# Nanobody mutations at the surface of a DUF2007 domain

The target was a DUF2007 domain-containing protein from Arachidicoccus soli.

Target sequence: MKDMNNWKIVFNSSIPFEINFVKNYLASEGIETLLQNELTSQIFGNLAVNAKLLVKEEDLEQATKILIEKGYIKN

Starting nanobody: QVQLVESGGGSVQAGGSLRLSCAASGTISSSYNMGWFRQAPGKEREGVAALFVRAGDTYYADSVKGRFTVSLDNAKNTVYLQMNSLKPEDTALYYCAAWEPYDIDGGLGGRKPYWGQGTQVTVSA

A model of the two together, with the target as the first chain:
């Protein structure tokens, strides 16, 4: 069981394939991620899923910078 | 407010082609991601194809790869879905969507996509 104390949110989306693209991009840059799903308000007419992508605290600054440069996060 | 209007749906025999259009009006940033979703009777809505405009990435569902092509005309703020080699399994209501890239400083409220009303595609055997 992983310890979640040092993990921080770097990305959030209700679009599942967007999360996968971001996750795969961070992995290609050597950054480990965890995916955390939650049920939210209805977005697709049924139960909605809001996915959060987490990185280790020591990776947060780098991950944010590369996602902004790539274009997945606006600054 | 952004408004999305789909067109181009209809009925076609298997093996045929259709081209869907989605015109965006209102205040829309050139950085918006745009894409297509579909919902068949008795199924959940699924992503079909999308453009991550600033990131330069393109998504296709495995079921449509090689048959569908998504594209964008920036001058017209219009996203297209070219659907070739259509199968009965492609029968669905097709929705256009547009959403902003994630804003880490924008708070926890989340981004909600803009959605069109949908256009019906029916593929007969």
């Amino acid at each position: 069981m992983k310890d979640m104390n040092n993990w921080k949110i770097v990305f959030n989306s209700s679009i599942p394939f967007e999360i996968n693209f971001v996750k795969n991009y961070l992995a290609s840059e050597g950054i480990e991620t965890l995916l955390q799903n939650e049920l939210t308000s209805q977005i697709f007419g049924n139960l909605a899923v809001n996915a959060k992508l987490l990185v280790k605290e020591e990776d947060l600054e780098q991950a944010t910078k590369i996602l902004i440069e790539k274009g997945y996060i606006k600054n | 407010q952004v408004q999305l209007v789909e067109s181009g749906g209809g009925s076609v025999q298997a093996g045929g082609s259709l081209r869907l259009s989605c015109a965006a009006s209102g205040t829309i940033s050139s950085s918006y991601n745009m894409g297509w979703f579909r919902q068949a009777p008795g199924k959940e809505r699924e992503g079909v194809a999308a453009l991550f405009v600033r990131a330069g990435d393109t998504y296709y569902a495995d079921s449509v790869k090689g048959r569908f092509t998504v594209s964008l005309d920036n001058a017209k703020n219009t996203v297209y879905l070219q659907m070739n080699s259509l199968k009965p399994e492609d029968t669905a209501l097709y929705y256009c969507a547009a959403w902003e890239p994630y804003d880490i400083d924008g708070g926890l409220g989340g981004r909600k996509p803009y959605w069109g009303q949908g256009t019906q595609v029916t593929v007969s055997a």

The site included a strand (F11, N12), the loop residue I15, a helix (F17, E18, F21) and the C-terminal stretch from K70 onward. The nanobody covered it with CDR2, CDR3 and the framework residue F37. Numbering is sequential along each chain and follows no antibody scheme.

All structures and binding effects here, however plausible, were predicted and not measured. Each mutant was compared with the parent, meaning the best design up to that point. Mutations are always in the nanobody.

## CDR2 and CDR3 around the target's C-terminus

The first mutant combined A55N, Y102L and D103S. In CDR2, A55 lay against target K70, G71 and Y72, with a backbone hydrogen bond to K70. In CDR3, Y102 touched target F11, N12 and I73 and paired its backbone with Y72 and K74, while D103 touched K74. The calculation strongly disfavored this mutant. N55 lost G71 and Y72, and L102 lost the Y72 backbone bond, although S103 still touched K74. No single mutation could be blamed.

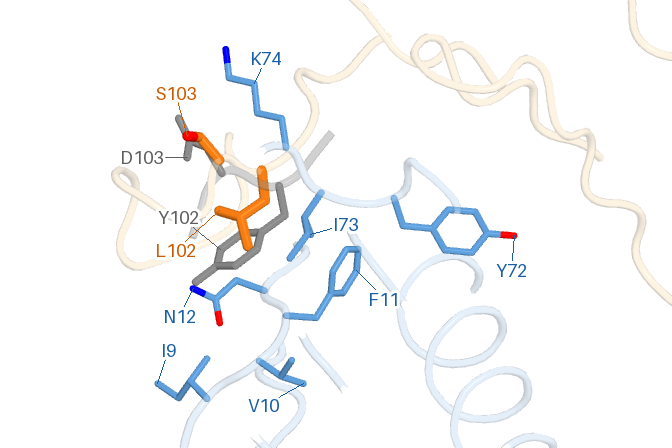
Y102L and D103S near target F11, N12, I73 and K74, with old side chains gray, new ones orange and target residues blue. In every panel, a dashed line is a polar contact in that particular model; a bond that most other predictions lack is treated as absent in the text.

A55N was then tried with G107V and P113M. In CDR3, G107 had no steady target contact and P113 only grazed S14 and I15. This mutant underperformed in silico. M113 reached I15 and V107 stayed clear of the target, while N55 retained just a hydrogen bond to the K70 backbone. Asparagine may have been too large and polar for the alanine's spot.

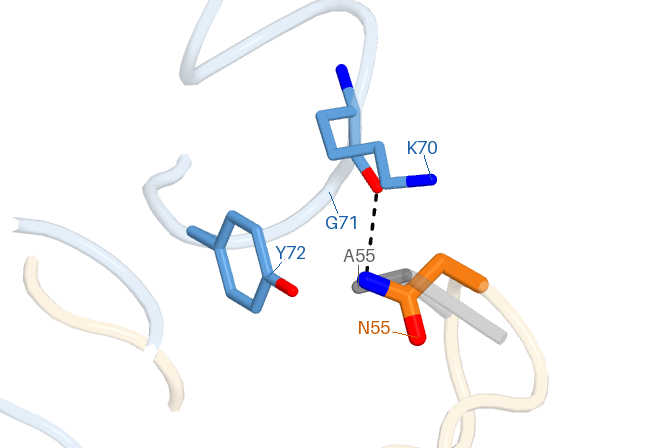
A55N beside target K70, G71 and Y72.

P101T replaced a CDR3 proline that brushed target G71, Y72 and K74. The calculation scored it about level with the parent. T101 settled against Y72, I73 and K74, and nanobody I104 gained a backbone bond to K74. However, Y102 lost its N12 contact and its Y72 backbone bond, so gains and losses may have cancelled.

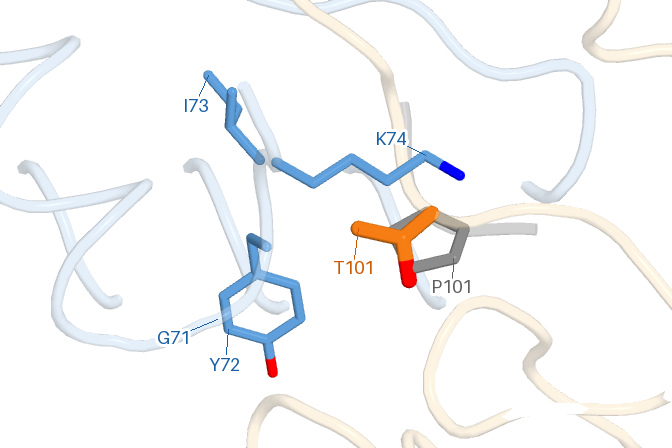
P101T with target G71, Y72, I73 and K74.

## The aromatic helix face and neighboring CDR3 contacts

Y59A and I104F changed a CDR2 tyrosine resting on target F17 and F21 and a CDR3 isoleucine touching I73. The pair was disfavored by the calculation. F104 touched T64 instead of I73, and A59 kept only F21. Nanobody F37, F52 and W99 also lost F17, suggesting that the tyrosine helped organize a larger hydrophobic cluster.

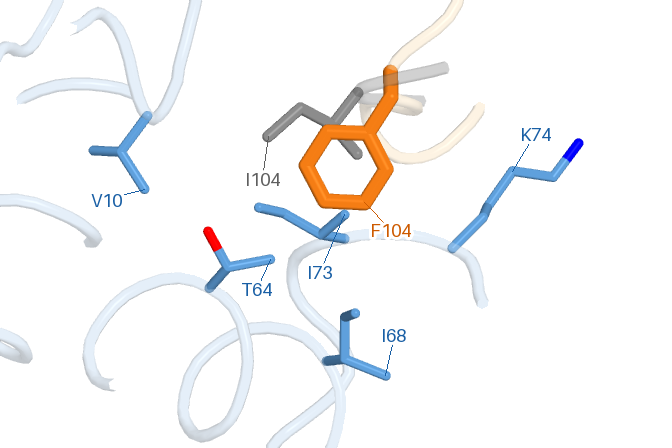
I104F near target T64, I68 and I73.

Y59K and Y102R put positive charges in place of the tyrosines facing the target's F17/F21 patch and its F11, N12 and I73. The result underperformed in silico. R102 hydrogen-bonded to N12 but lost the Y72 backbone bond. K59, F52 and W99 all lacked contact with F17, so lysine was probably a poor substitute for a ring there.

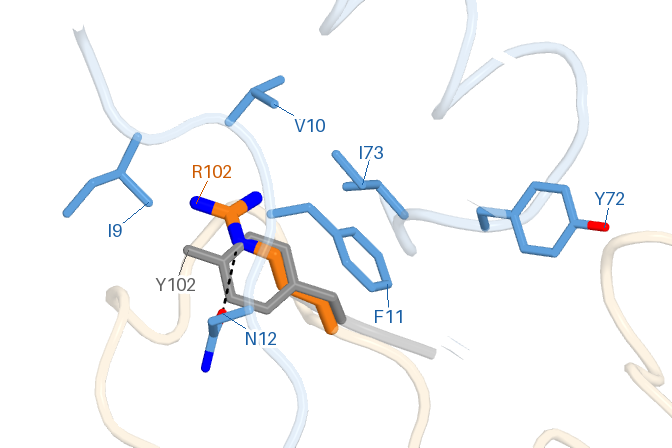
Y102R near target F11, N12, Y72 and I73.

D57S and E100G removed two acids. D57 in CDR2 touched target F21, formed a salt bridge with K70 and hydrogen-bonded to Y72, while E100 in CDR3 formed a salt bridge with K74. The mutant underperformed badly in silico, and the complex could not be modelled with confidence. Pairing with the target's lysines probably helped position the nanobody, though the two acids' roles were not separated.

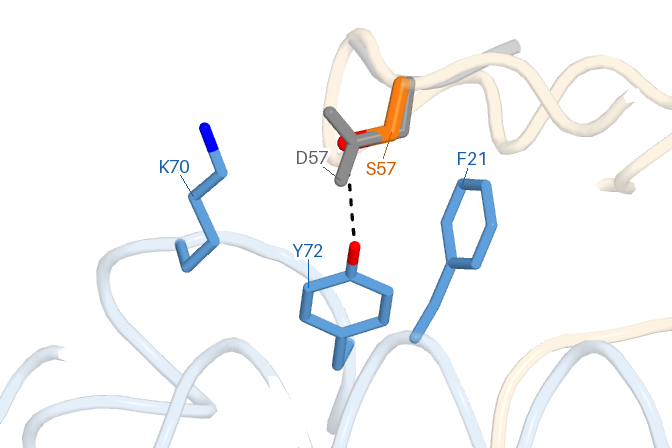
D57S with target F21, K70 and Y72.

## CDR3 between the strand and the C-terminus

T58I, P101T and G107V came next. T58 in CDR2 grazed target F21, P101 brushed G71, Y72 and K74, and G107 had no steady partner. This combination outperformed the parent in silico, and all three mutations were carried forward. T101 again met Y72, I73 and K74. Nanobody S31 gained contact with K74, and I104 bonded to the K74 backbone and touched N75, while Y102 lost its Y72 backbone bond. P101T alone had been neutral, and neither I58 nor V107 gained a contact, so the contacts did not explain the improvement.

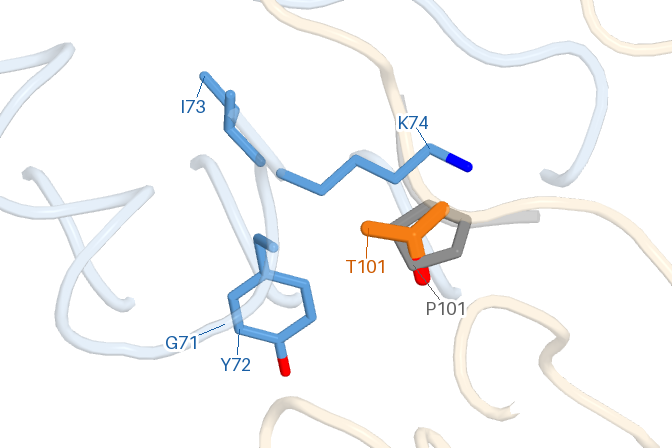
P101T alongside target G71, Y72, I73 and K74.

R111I and P113A altered the later part of CDR3. R111 hydrogen-bonded to the target's N12 backbone and formed a salt bridge with E18, whereas P113 had only glancing contact with S14 and I15. The calculation disfavored this mutant by a wide margin. I111 merely touched N12, and A113 made no steady contact. Losing the arginine's polar bonds was the likelier cause, although the proline may have shaped the loop.

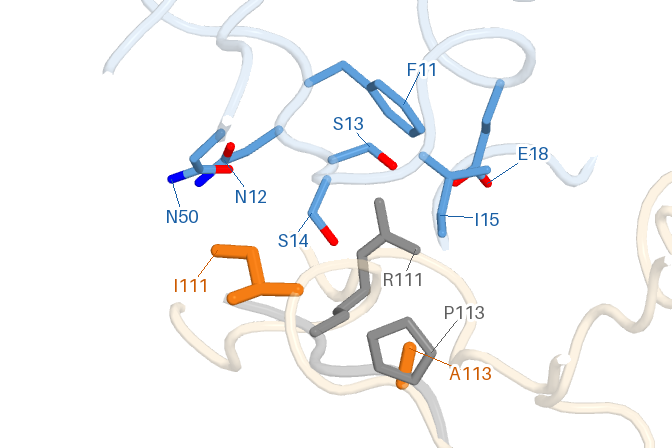
R111I and P113A near target N12, S14, I15 and E18.

Y102L was then tested alone, replacing the ring that touched target F11, N12 and I73. The calculation favored it, and it became the new parent. L102 kept F11 and the K74 backbone bond. Further along the loop, V107 now reached target I9 and V10, and L108 reached I9. The smaller, nonpolar side chain may have let CDR3 settle along the strand. Its presence in the first mutant shows how a useful mutation can be hidden in a combination.

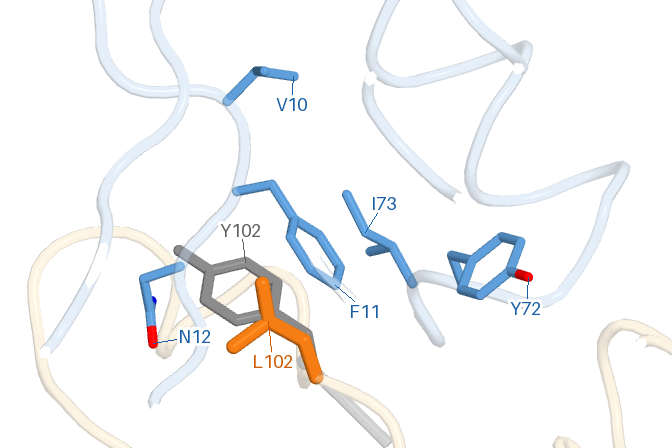
Y102L near target V10, F11, N12 and I73.

## CDR2 positions and the side chain facing F11

F52L and D57Y both lay in CDR2. F52 touched target F17, E18, F21 and Y72, and D57 bonded to K70 and Y72. In silico, the mutant underperformed. L52 no longer reached Y72, Y57 kept only F21, and nanobody A55 lost K70 and G71. The smaller side chain at 52 and the missing charge at 57 could each have loosened CDR2 from the target's C-terminal stretch.

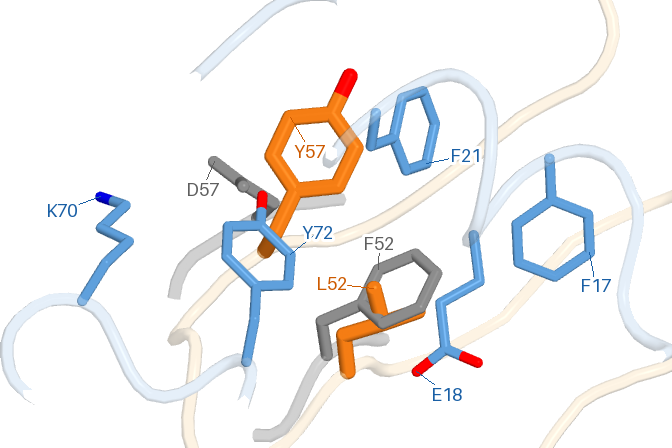
F52L and D57Y with target F17, E18, F21, K70 and Y72.

Y59S and L102S placed serines where tyrosine had covered target F17 and F21 and leucine had touched F11. They were heavily disfavored by the calculation. Both serines kept those neighbors, and S102 added hydrogen bonds to N12, but nanobody F37 and F52 lost F17. The new polar bonds apparently could not make up for poorer hydrophobic packing.

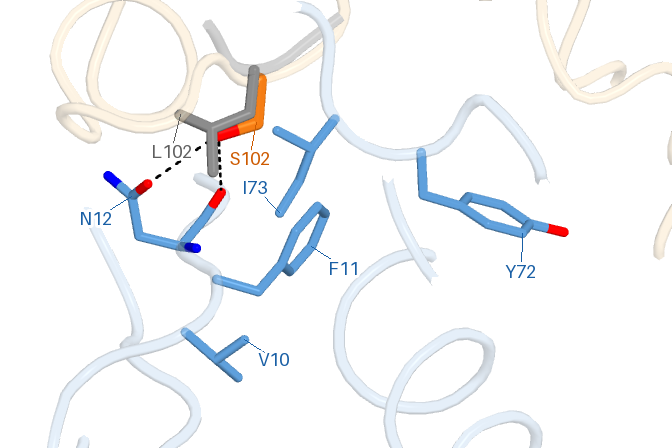
L102S near target F11 and N12.

L102R changed only the leucine against target F11. It underperformed the parent in silico. R102 retained F11 and the K74 backbone bond and added a hydrogen bond to N12, but V107 lost V10. A long, charged side chain seemed to suit this largely hydrophobic spot less well than leucine.

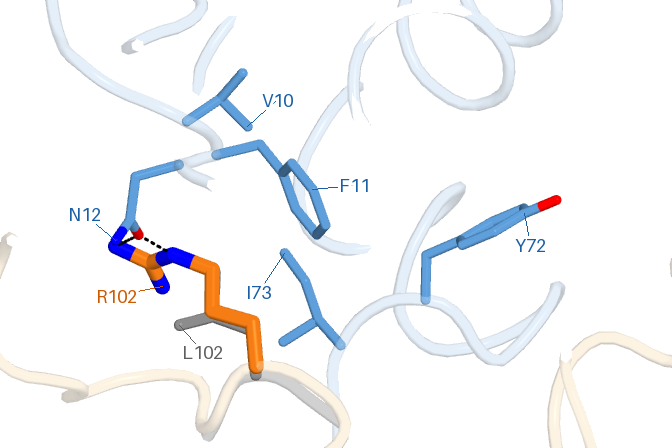
L102R near target V10, F11 and N12.

I58P and L102F replaced the isoleucine skimming target F21 and the leucine at F11. This mutant fell far short of the parent in silico. F102 reached F11, N12 and I73, but P58 had no steady contact, A55 lost K70, and the salt bridge from E100 to K74 disappeared. Proline may have distorted CDR2, so the phenylalanine could not be judged separately.

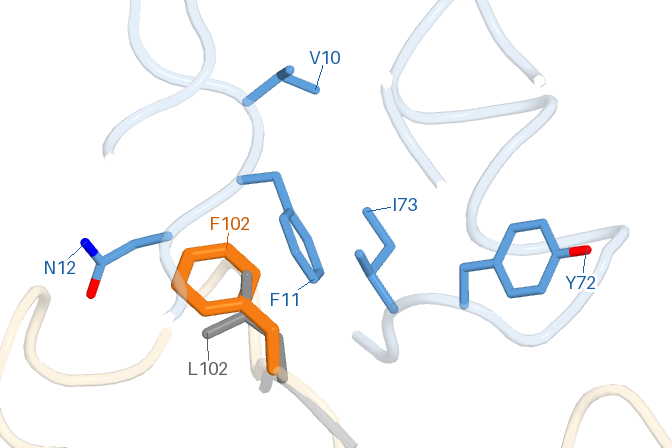
L102F near target F11, N12 and I73.

## Contacts at I9 and the C-terminal stretch

L108Y enlarged a CDR3 residue touching target I9. The calculation found little difference from the parent. Y108 also touched I9, suggesting room for a ring but no benefit from one.

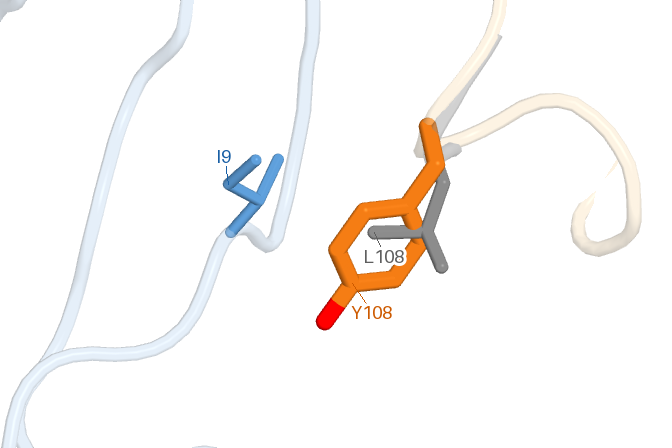
L108Y beside target I9.

I104L shifted the branch point of a side chain that by then touched target T64, I73 and N75. The mutant was roughly tied with the parent in silico. L104 lost T64 but kept I73, N75 and the K74 backbone bond, so the T64 contact appeared dispensable.

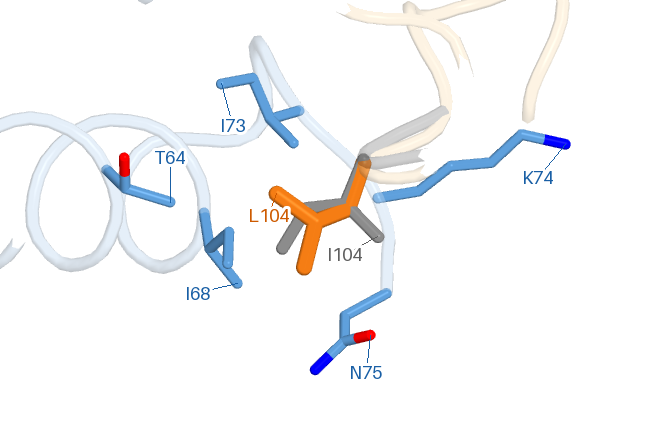
I104L with target T64, I73, K74 and N75.

R54P and A55M changed the CDR2 tip, where R54 touched target G71 and A55 lay against K70, G71 and Y72. The calculation came out strongly against the pair. P54 had no steady contact, and M55 kept its neighbors but lost the backbone bond to K70. Nanobody D57 also lost F21 and its hydrogen bond to Y72. Either proline's rigidity or methionine's bulk could have displaced the loop.

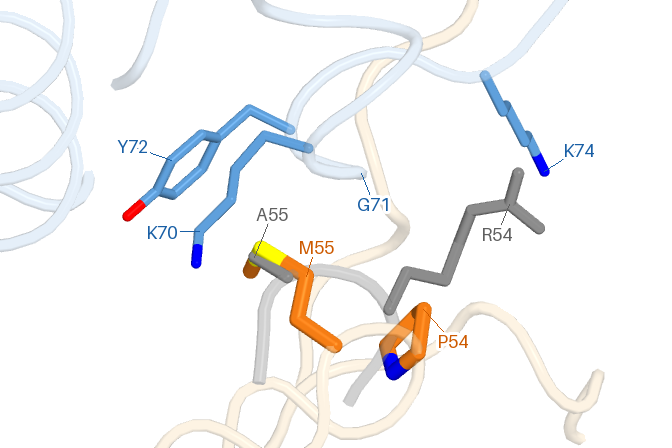
R54P and A55M near target K70, G71 and Y72.

## CDR3 along the I9–N12 strand

L102W and L108I replaced the leucines touching target F11 and I9, respectively. The mutant greatly underperformed in silico. W102 reached F11, N12 and I73, but I108 lost I9, and V107 lost both I9 and V10. The large indole may have pushed the loop off the strand, although branching close to the backbone at 108 could also have contributed.

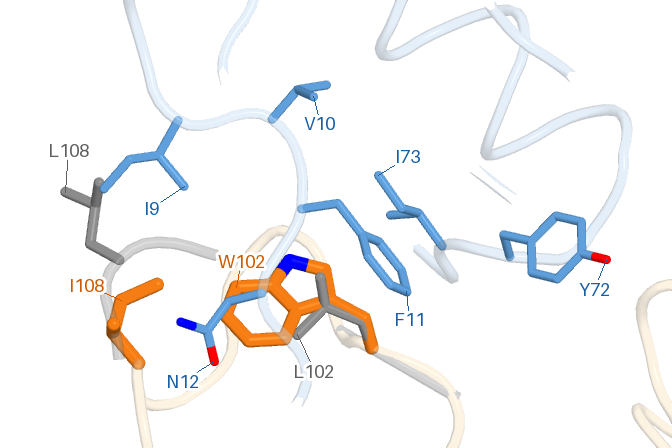
L102W and L108I near target I9, V10, F11 and N12.

I104V shortened the residue against target T64, I73 and N75, while V107I lengthened the one against I9 and V10. The calculation had no clear preference between mutant and parent. V104 lost T64, and I107 added F11. Both positions seemed tolerant of modest aliphatic swaps.

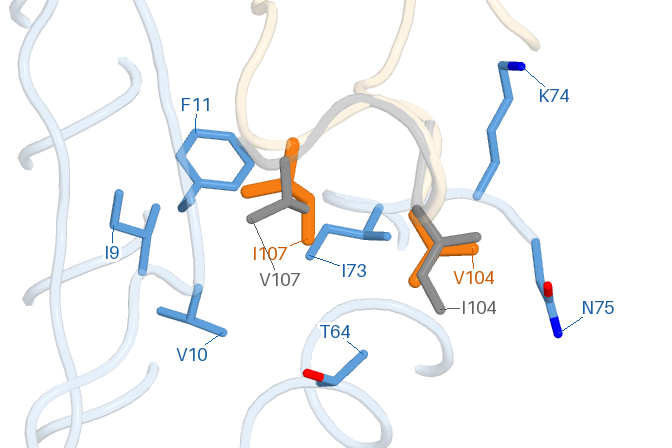
I104V and V107I with target I9, V10, F11, T64, I73 and N75.

L108G and G109N changed the leucine touching target I9 and a glycine whose backbone hydrogen-bonded to N12. The calculation favored this mutant, and both mutations were kept. G108 gave up I9 but formed backbone hydrogen bonds to target N12 and N50, while N109 preserved the bond to N12. Moving the flexible glycine one position earlier may have let the loop turn more comfortably, though neither mutation was tested alone.

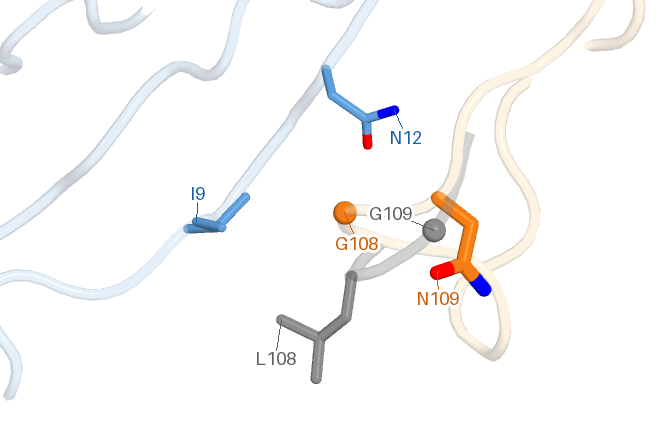
L108G and G109N near target I9 and N12.

## The complete interface

That last mutant was the best overall, carrying T58I, P101T, Y102L, G107V, L108G and G109N. It far outperformed the starting nanobody in silico, and its interface was predicted with confidence.

Final nanobody: QVQLVESGGGSVQAGGSLRLSCAASGTISSSYNMGWFRQAPGKEREGVAALFVRAGDIYYADSVKGRFTVSLDNAKNTVYLQMNSLKPEDTALYYCAAWETLDIDGVGNGRKPYWGQGTQVTVSA

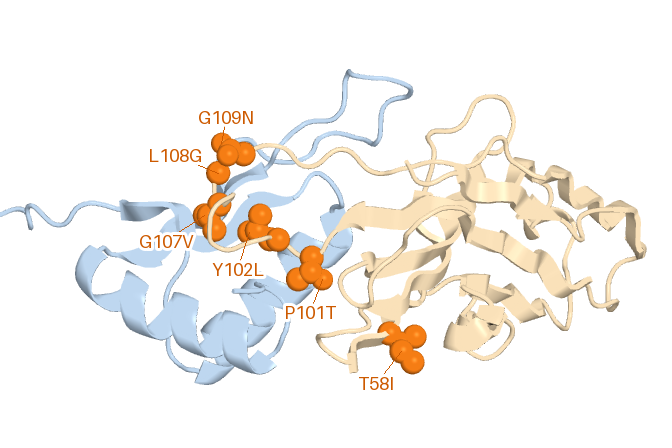
The final complex, with the target pale blue, the nanobody pale orange and side chains differing from the start shown as orange spheres.

The predictions favored aromatic cover for the target's helix face, with nanobody F37, F52, Y59 and W99 around F17, and F52 and Y59 also on F21. They favored keeping complementary charges: nanobody D57 for target K70, E100 for K74, and R111 for E18. A small residue at nanobody position 55 suited the K70–Y72 stretch. Much of this evidence came from combined mutations, so individual contributions remained uncertain.

In CDR3, the best-supported choice was leucine at 102 against target F11, which outperformed both tyrosine and arginine in direct comparisons. Aliphatic residues suited 104 near target I73 and 107 near I9 and V10, and the G108/N109 pair offered backbone hydrogen bonds to the target's N12 and N50.

The calculations argued against mutants that stripped the ring from 59, removed the salt bridges, enlarged 55, or put proline at 54 or 58. At 102, extra contacts from a large ring or new hydrogen bonds from a polar side chain never came with better predicted binding than leucine gave.